Designing an antibody against a DUF6953 family protein

A surface rich in arginine, asparagine, serine and glutamine is comfortable in water, so a binder must replace the interactions it displaces. That was the problem posed by this site on a DUF6953 family protein from Pseudomonadota. All structures and binding outcomes described here were computed, and none was measured.

Target sequence: MKATASDAAAWMKNFIESNAILYQEVAVGEIIRQFGDHLSTVNSNGNLAISAAVLKVFNTITGNDVVWVRSERMWRKRQPYDSPGRQQP

Starting antibody Fv: VH: QVQLQQSGSELVRPGASVKLSCKASGYTFTSYGIHWVKQRPGQGLEWIGTIYPKKGRKYYDEKFKNKATLTVDTSSSTAFMQLSSLTSEDSAVYFCTRETVASGGLIGLDYWGQGTLVTVSA VL: QAVVTQESALTTSPGETVTLTCRSSTGAVGDYNYANWVQEKPDHFFTGLIGDTNKRFPGVPARFSGSLIGHKAALTITGAQTEDESVYFCALDEFNPWVFGGGTKLTVL

Co-folded model of the target and the binder:
């Protein structure tokens, strides 16, 4: 039985809860290793990325509590200084 | 008032290098990412890479990571892209564009430079 | 590699409503792709219209709206005007980089 998008998304959430920060490159490597490459994709720049299905579930289960820091390509818990929305500079 | 003013057209020989500039005005340069985009005639737009001036973080499309080098000079509010080992495939118009990440979740490419034509000719 | 597909050309008339679409080869377009719409006018004059799927950049006329329709991003022009004759590109965010579509040439007759 193949691992699901929910399995990978839950792992991402738990990683952030335990470690505070999750870099995208760490996430994609661990998702492939732990759950399989069907939960990854190759983006337009030729790099491995997390599948849309995983990210959809991840965004749902983390809601407003987790932000994406674009300049650092990482997720972390929302902080008081963050602006509204999941995307941060 | 936001402007991205790009350097003038370039006519260069194969194998040479060229350095394009993108001077920003009308906003706080270090607060926004700068993306570089390639447009060949009759082709769509192709993302090359991004630089975030605050910490100098840079990210490239895999096809361009050995072709393009992105830098900034924060004192002059200018972003640069150097293209190396030029071939005819590099003949294109190159744009810089600003990435906004605004309150309320607005994210996107709001302001664009006028483009710089690079022609690689033997 | 991801491919973002748009209609190559569409024709409309002043006052009509027209919808341009943007599809991804990697799957359904969602809000996590932060769909952008960019207008190219003659002499490589590019202007951002829509970001984050459905949010207009400041100064963009209200007749431009963005949405998700049937697994695609969509740009709708409600009451098209002659000055809207342009090429429109969509761009989808796949975590730095933006993947651009081929552009839709809109003719307003």
């Amino acid at each position: 039985m193949k691992a699901t998008a929910s399995d990978a998304a839950a792992w991402m959430k738990n990683f952030i809860e335990s470690n505070a920060i999750l870099y995208q490159e760490v996430a994609v490597g661990e998702i492939i290793r732990q759950f399989g490459d069907h939960l990854s994709t190759v983006n337009s720049n030729g790099n491995l990325a997390i599948s849309a299905a995983v990210l959809k579930v991840f965004n749902t289960i983390t809601g407003n509590d987790v932000v994406w820091v674009r300049s650092e390509r990482m997720w972390r818990k929302r902080q008081p200084y963050d602006s509204p929305g999941r995307q941060q500079p | 008032q936001v402007q991205l003013q790009q350097s003038g057209s370039e006519l260069v020989r194969p194998g040479a290098s060229v350095k394009l500039s993108c001077k920003a005005s009308g906003y706080t340069f270090t607060s926004y990412g700068i993306h570089w985009v390639k447009q060949r005639p009759g082709q769509g737009l192709e993302w090359i890479g991004t630089i975030y001036p605050k910490k100098g973080r840079k990210y490239y499309d895999e096809k361009f990571k050995n072709k393009a080098t992105l830098t900034v000079d924060t004192s002059s509010s200018t972003a640069f892209m150097q293209l190396s080992s030029l071939t005819s495939e590099d003949s294109a118009v190159y744009f810089c564009t600003r990435e906004t990440v605004a309150s309320g979740g607005l994210i996107g490419l709001d302001y664009w430079g006028q483009g710089t034509l690079v022609t690689v000719s033997a | 590699q991801a491919v973002v597909t748009q209609e190559s050309a569409l024709t409309t008339s002043p006052g009509e409503t027209v919808t341009l679409t943007c599809r991804s080869s990697t799957g359904a377009v969602g809000d996590y792709n932060y769909a952008n719409w960019v207008q190219e006018k003659p002499d490589h004059f590019f202007t951002g219209l829509i970001g984050d799927t459905n949010k207009r950049f400041p100064g963009v006329p209200a007749r431009f709206s963005g949405s998700l329709i049937g697994h695609k991003a969509a740009l709708t022009i409600t009451g098209a005007q002659t000055e809207d004759e342009s090429v429109y590109f969509c761009a989808l965010d796949e975590f730095n980089p933006w993947v651009f579509g081929g552009g839709t040439k809109l003719t307003v007759l």

Residues are numbered sequentially along each chain, without an antibody numbering scheme. Each variant was built on and compared with the current lead, initially the starting design.

1. The first variant put proline in place of heavy-chain Tyr52, which rested against target Ser71, and arginine in place of heavy-chain Lys55, which formed a salt bridge with target Glu72. The result was a large predicted loss. No reliable pose emerged. Proline may have distorted the loop, but the mutations' effects could not be separated.

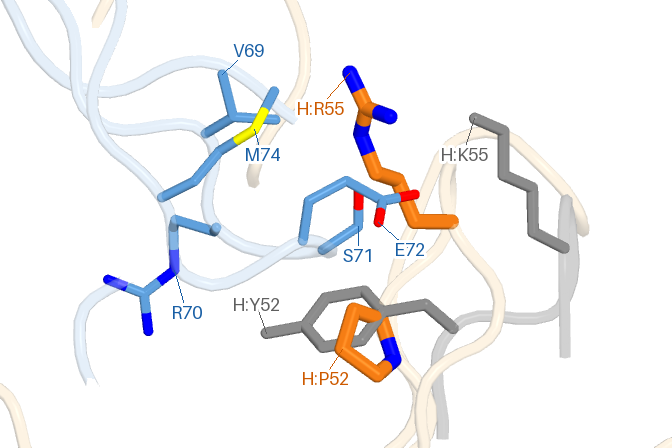
Heavy-chain Pro52 and Arg55 overlaid on the earlier pose near target Ser71 and Glu72, with old side chains gray, new ones orange and target residues blue. The close-ups each come from a single predicted structure, whose polar contacts are dashed; the text goes by what most predictions agree on, which may be fewer bonds.

2. Lysine went in place of both heavy-chain Tyr52, which touched target Ser71, and heavy-chain Tyr59, which hydrogen-bonded to that serine's backbone and lay against target Arg73. This was a far poorer predicted binder. Its placement was uncertain, though trading aromatic rings for positive charges near target arginines was plausibly unfavorable.

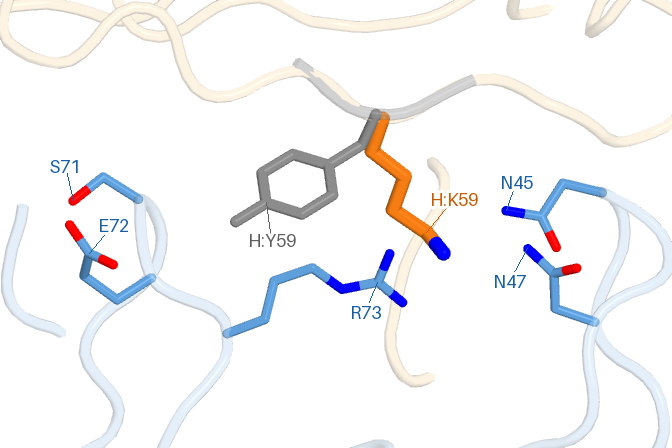
Lysine in place of heavy-chain Tyr59, overlaid on the earlier pose near target Ser71, Glu72 and Arg73.

3. Phenylalanine was tried in place of light-chain Asn96, which only grazed target Asn45 and Arg73. The mutation was expected to reduce affinity. The ring met target Trp68 and Arg73, but packing elsewhere against target Ser44 and Asn45 was lost, despite new backbone hydrogen bonds to Asn45. The added bulk may have shifted the interface.

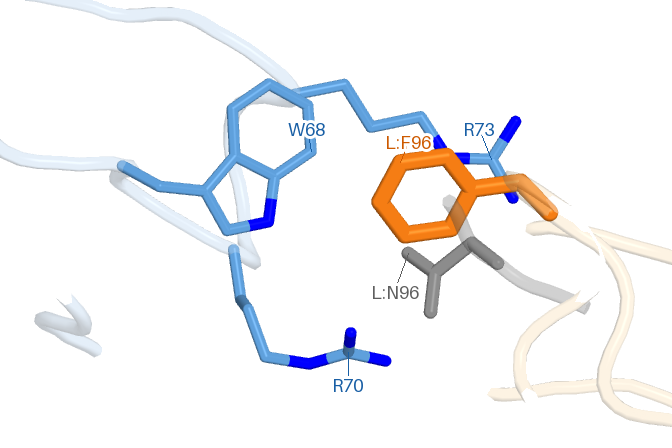
Phenylalanine in place of light-chain Asn96, beside target Trp68, Arg70 and Arg73.

4. This variant carried glutamine in place of light-chain Asp93, a salt-bridge partner of target Arg70. A large predicted loss followed, with no dependable pose. Glutamine is longer and neutral, so it probably could not reproduce the aspartate's close charge pairing.

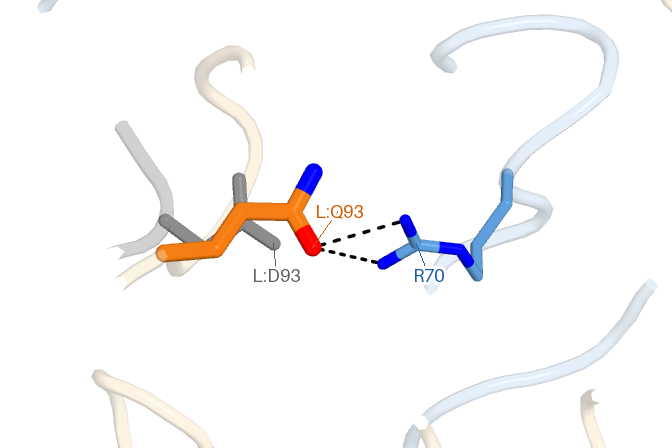
Glutamine in place of light-chain Asp93, with target Arg70.

5. Glycine went in place of light-chain Tyr32, which leaned on target Ala52 and Lys56, and aspartate in place of light-chain Asn96, which brushed target Asn45 and Arg73. Predicted binding was about unchanged. Gly32 made no lasting contact, while Asp96 hydrogen-bonded to target Asn43 and formed a salt bridge with target Arg73. The effects may have cancelled, or both may have been small.

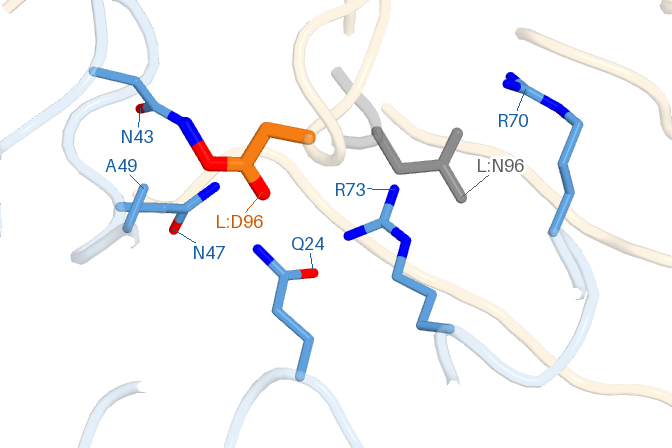
Aspartate in place of light-chain Asn96, near target Asn43, Arg70 and Arg73.

6. Next came tryptophan in place of light-chain Tyr32, the neighbor of target Ala52 and Lys56. Expected affinity stayed roughly level. The larger ring found no consistent contact, suggesting that packing here contributed little.

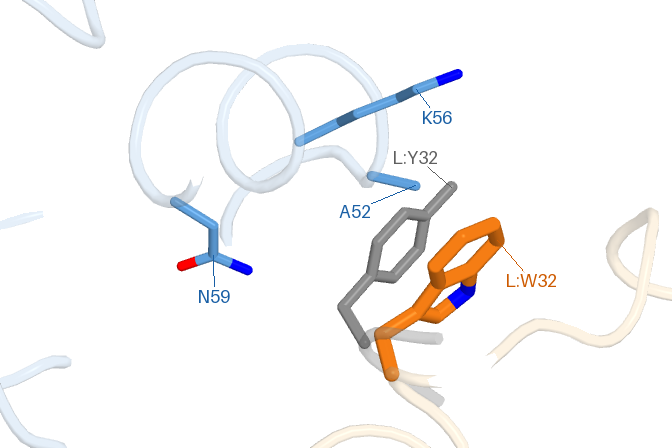
Tryptophan in place of light-chain Tyr32, with target Ala52, Lys56 and Asn59.

7. Tyrosine was put in place of light-chain Asp93, which paired with target Arg70. The variant was a much poorer predicted binder and could not be placed with confidence. As with glutamine, losing a compact negative charge was a likely cause.

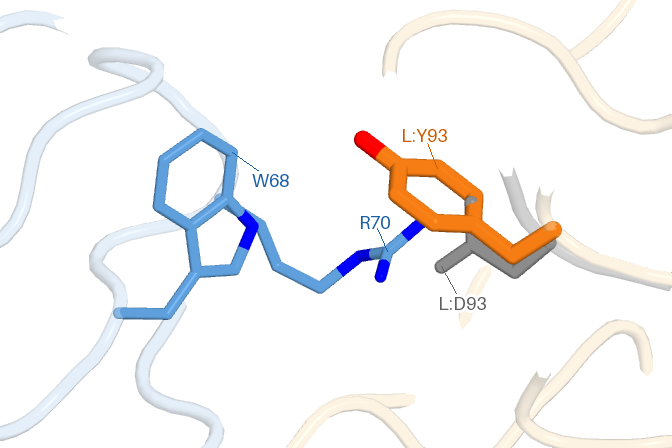
Tyrosine in place of light-chain Asp93, overlaid on the earlier pose near target Trp68 and Arg70.

8. Histidine went in place of heavy-chain Arg57, which lay against target Glu72 and formed a salt bridge with it. The prediction hardly moved, and the starting design remained the current lead. His57 touched target Ser71 and Glu72 without the bridge, so that charge pair appeared dispensable.

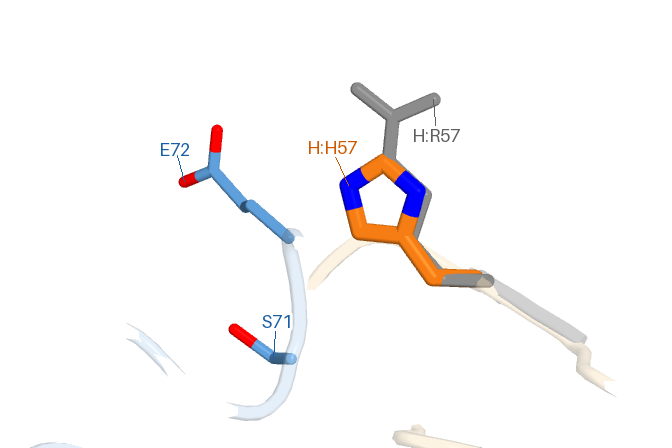
Histidine in place of heavy-chain Arg57, beside target Ser71 and Glu72.

9. This variant combined phenylalanine in place of heavy-chain Arg57, the partner of target Glu72, with aspartate in place of light-chain Pro97, which sat against target Asn45. It brought a predicted gain and became the current lead. Phe57 still touched Glu72. Asp97 kept the Asn45 contact, hydrogen-bonded to target Asn43 and Asn47, and formed a salt bridge with target Arg73. A carboxylate plausibly suited these hydrogen-bond donors, although neither mutation was tested alone.

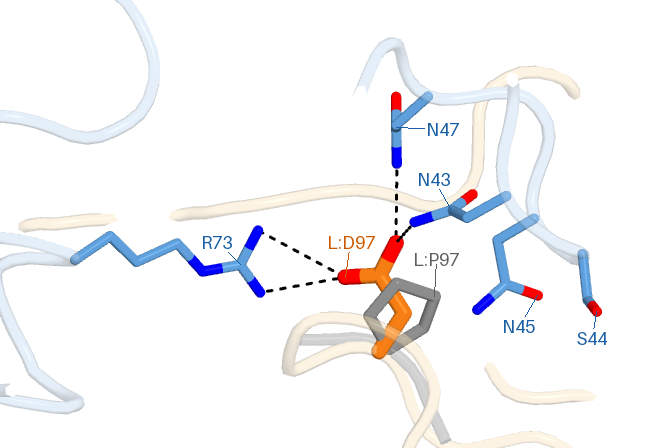
Aspartate in place of light-chain Pro97, among target Asn43, Asn45, Asn47 and Arg73.

10. Valine was then tried in place of light-chain Asp97, which engaged target Asn43, Asn45, Asn47 and Arg73. The predicted loss was large. Valine retained only the Asn45 contact, supporting the inference that the aspartate's polar interactions mattered to the current lead.

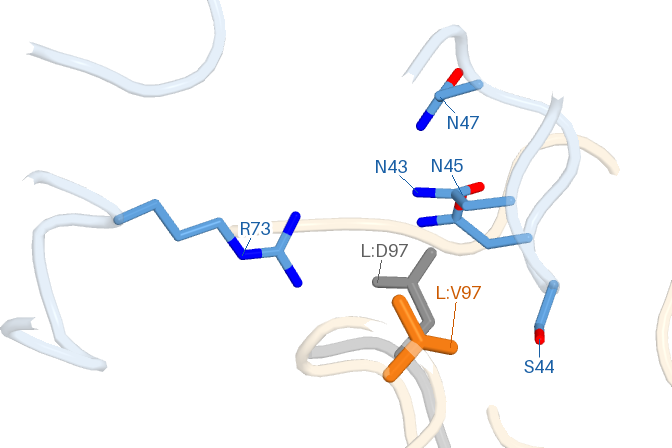
Valine in place of light-chain Asp97, among target Asn43, Asn45, Asn47 and Arg73.

11. Glutamate went in place of heavy-chain Ile107, which nestled against target Arg70 and Gln87. This was expected to reduce affinity sharply. Yet Glu107 kept that packing, adding a salt bridge to Arg70 and a hydrogen bond to Gln87, while light-chain Asn96 lost a hydrogen bond to target Trp68. The contacts did not readily explain the result. Burying another acid near an already paired arginine may have been costly.

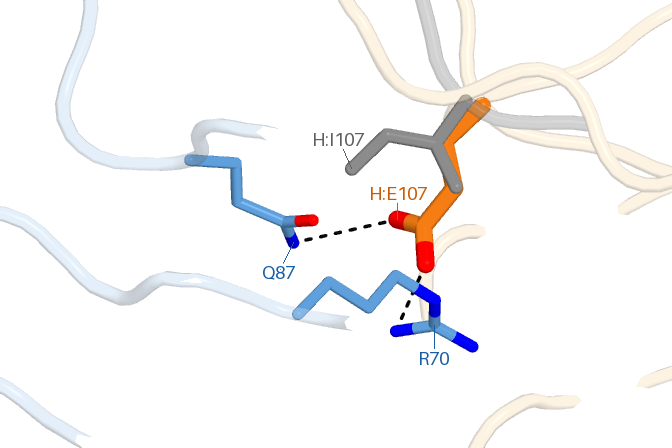
Glutamate in place of heavy-chain Ile107, beside target Arg70 and Gln87.

12. Glycine was put in place of light-chain Asn96, which in the current lead touched and hydrogen-bonded to target Trp68, Arg70 and Arg73. The variant was a far better predicted binder and was carried forward. Gly96 kept only the backbone hydrogen bond to Arg73, while heavy-chain Phe57 and Tyr59 settled against target Ser71. Contacts alone did not account for the gain; glycine may have relieved crowding or backbone strain.

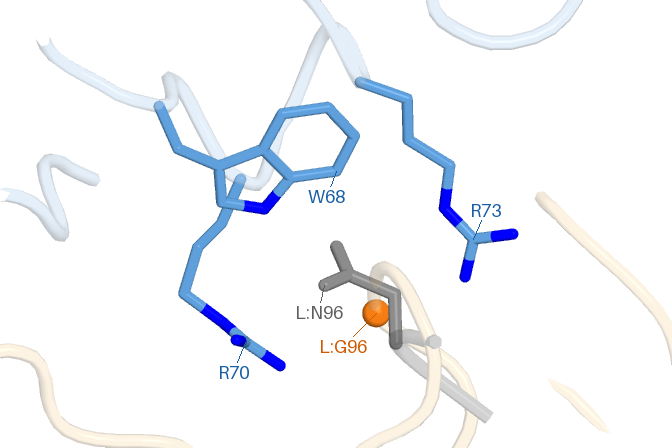
Glycine in place of light-chain Asn96, with target Trp68, Arg70 and Arg73.

13. This variant had lysine in place of light-chain Glu94, which hydrogen-bonded to the side chain and backbone of target Ser44. The outcome was a predicted loss. Lys94 merely skimmed target Thr41 and Asn43, probably because its side chain could not accept hydrogen bonds as glutamate had.

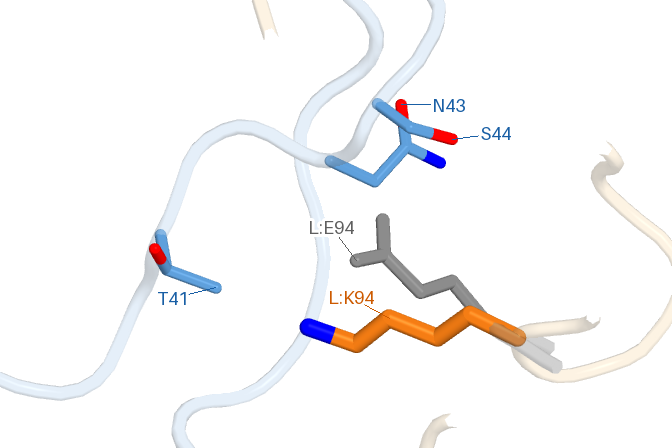
Lysine in place of light-chain Glu94, near target Thr41, Asn43 and Ser44.

14. Glutamate was tried in place of light-chain Asp93, still paired with target Arg70. It produced a large predicted loss. The salt bridge survived, but heavy-chain Glu99 lost its packing against Arg70, and the hydrogen bonds of light-chain Asp97 rearranged. Charge alone was apparently insufficient, and the extra methylene may have displaced neighboring residues.

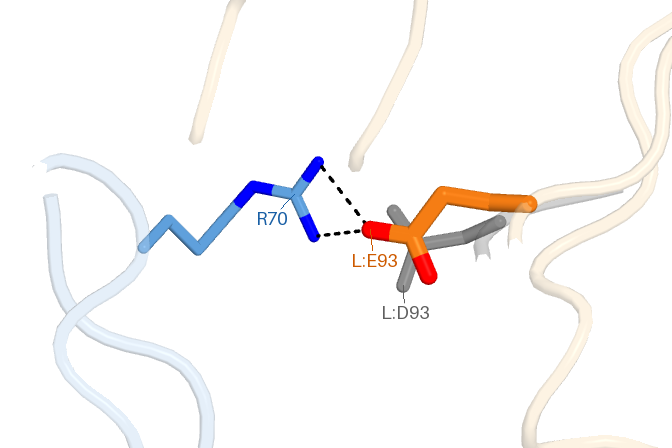
Glutamate in place of light-chain Asp93, with target Arg70.

15. Tyrosine went in place of light-chain Trp98, which scarcely reached target Arg70. The mutation was expected to enhance affinity and was kept. Tyr98 hydrogen-bonded to Arg70 and, through its backbone, to target Asn45, while heavy-chain Tyr52 gained a hydrogen bond to target Arg73. A smaller ring bearing a hydroxyl probably fitted these polar surroundings better.

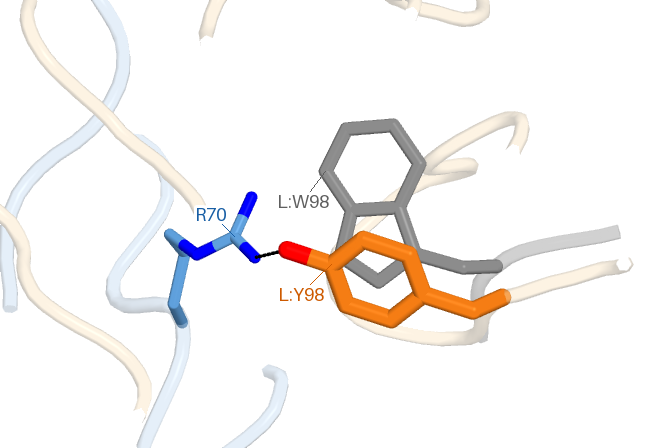
Tyrosine in place of light-chain Trp98, with target Arg70.

Variant 15 was the best design overall and a far better predicted binder than the start, with a confidently modelled interface. It carried heavy-chain Phe57 and light-chain Gly96, Asp97 and Tyr98.

Final sequence: VH: QVQLQQSGSELVRPGASVKLSCKASGYTFTSYGIHWVKQRPGQGLEWIGTIYPKKGFKYYDEKFKNKATLTVDTSSSTAFMQLSSLTSEDSAVYFCTRETVASGGLIGLDYWGQGTLVTVSA VL: QAVVTQESALTTSPGETVTLTCRSSTGAVGDYNYANWVQEKPDHFFTGLIGDTNKRFPGVPARFSGSLIGHKAALTITGAQTEDESVYFCALDEFGDYVFGGGTKLTVL

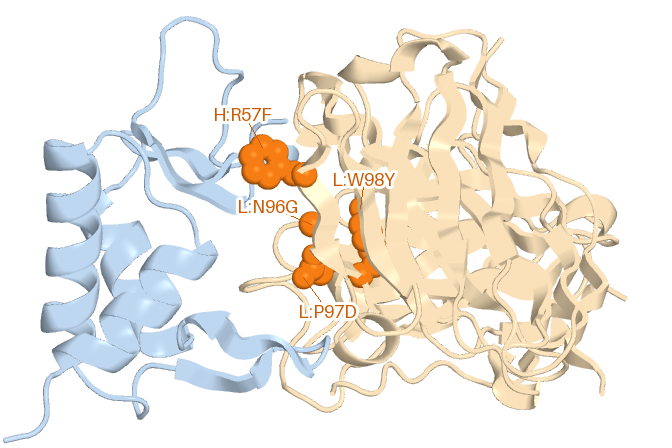
The final complex, with the target pale blue, the antibody pale orange and side chains that differ from the start as orange spheres.

The predictions favored a closely fitted third light-chain binding loop facing target Arg70, Arg73 and the stretch from Asn43 to Asn47. That meant a short acid at light-chain 93 for Arg70, a hydrogen-bond acceptor at 94 for Ser44, glycine at 96, aspartate at 97 for Arg73, and tyrosine at 98. On the heavy chain, they favored keeping hydrophobic Ile107 and probably Tyr52 and Tyr59, though those tyrosines were changed only in double mutants. Heavy-chain 57 and light-chain 32 were more tolerant.

The changes to avoid were lengthening or neutralizing light-chain Asp93, reversing the charge at light-chain 94, placing a bulky ring at light-chain 96, removing the acid at light-chain 97, and adding one at heavy-chain 107. At this site, predicted affinity seemed to depend more on how well polar groups fitted than on adding contacts.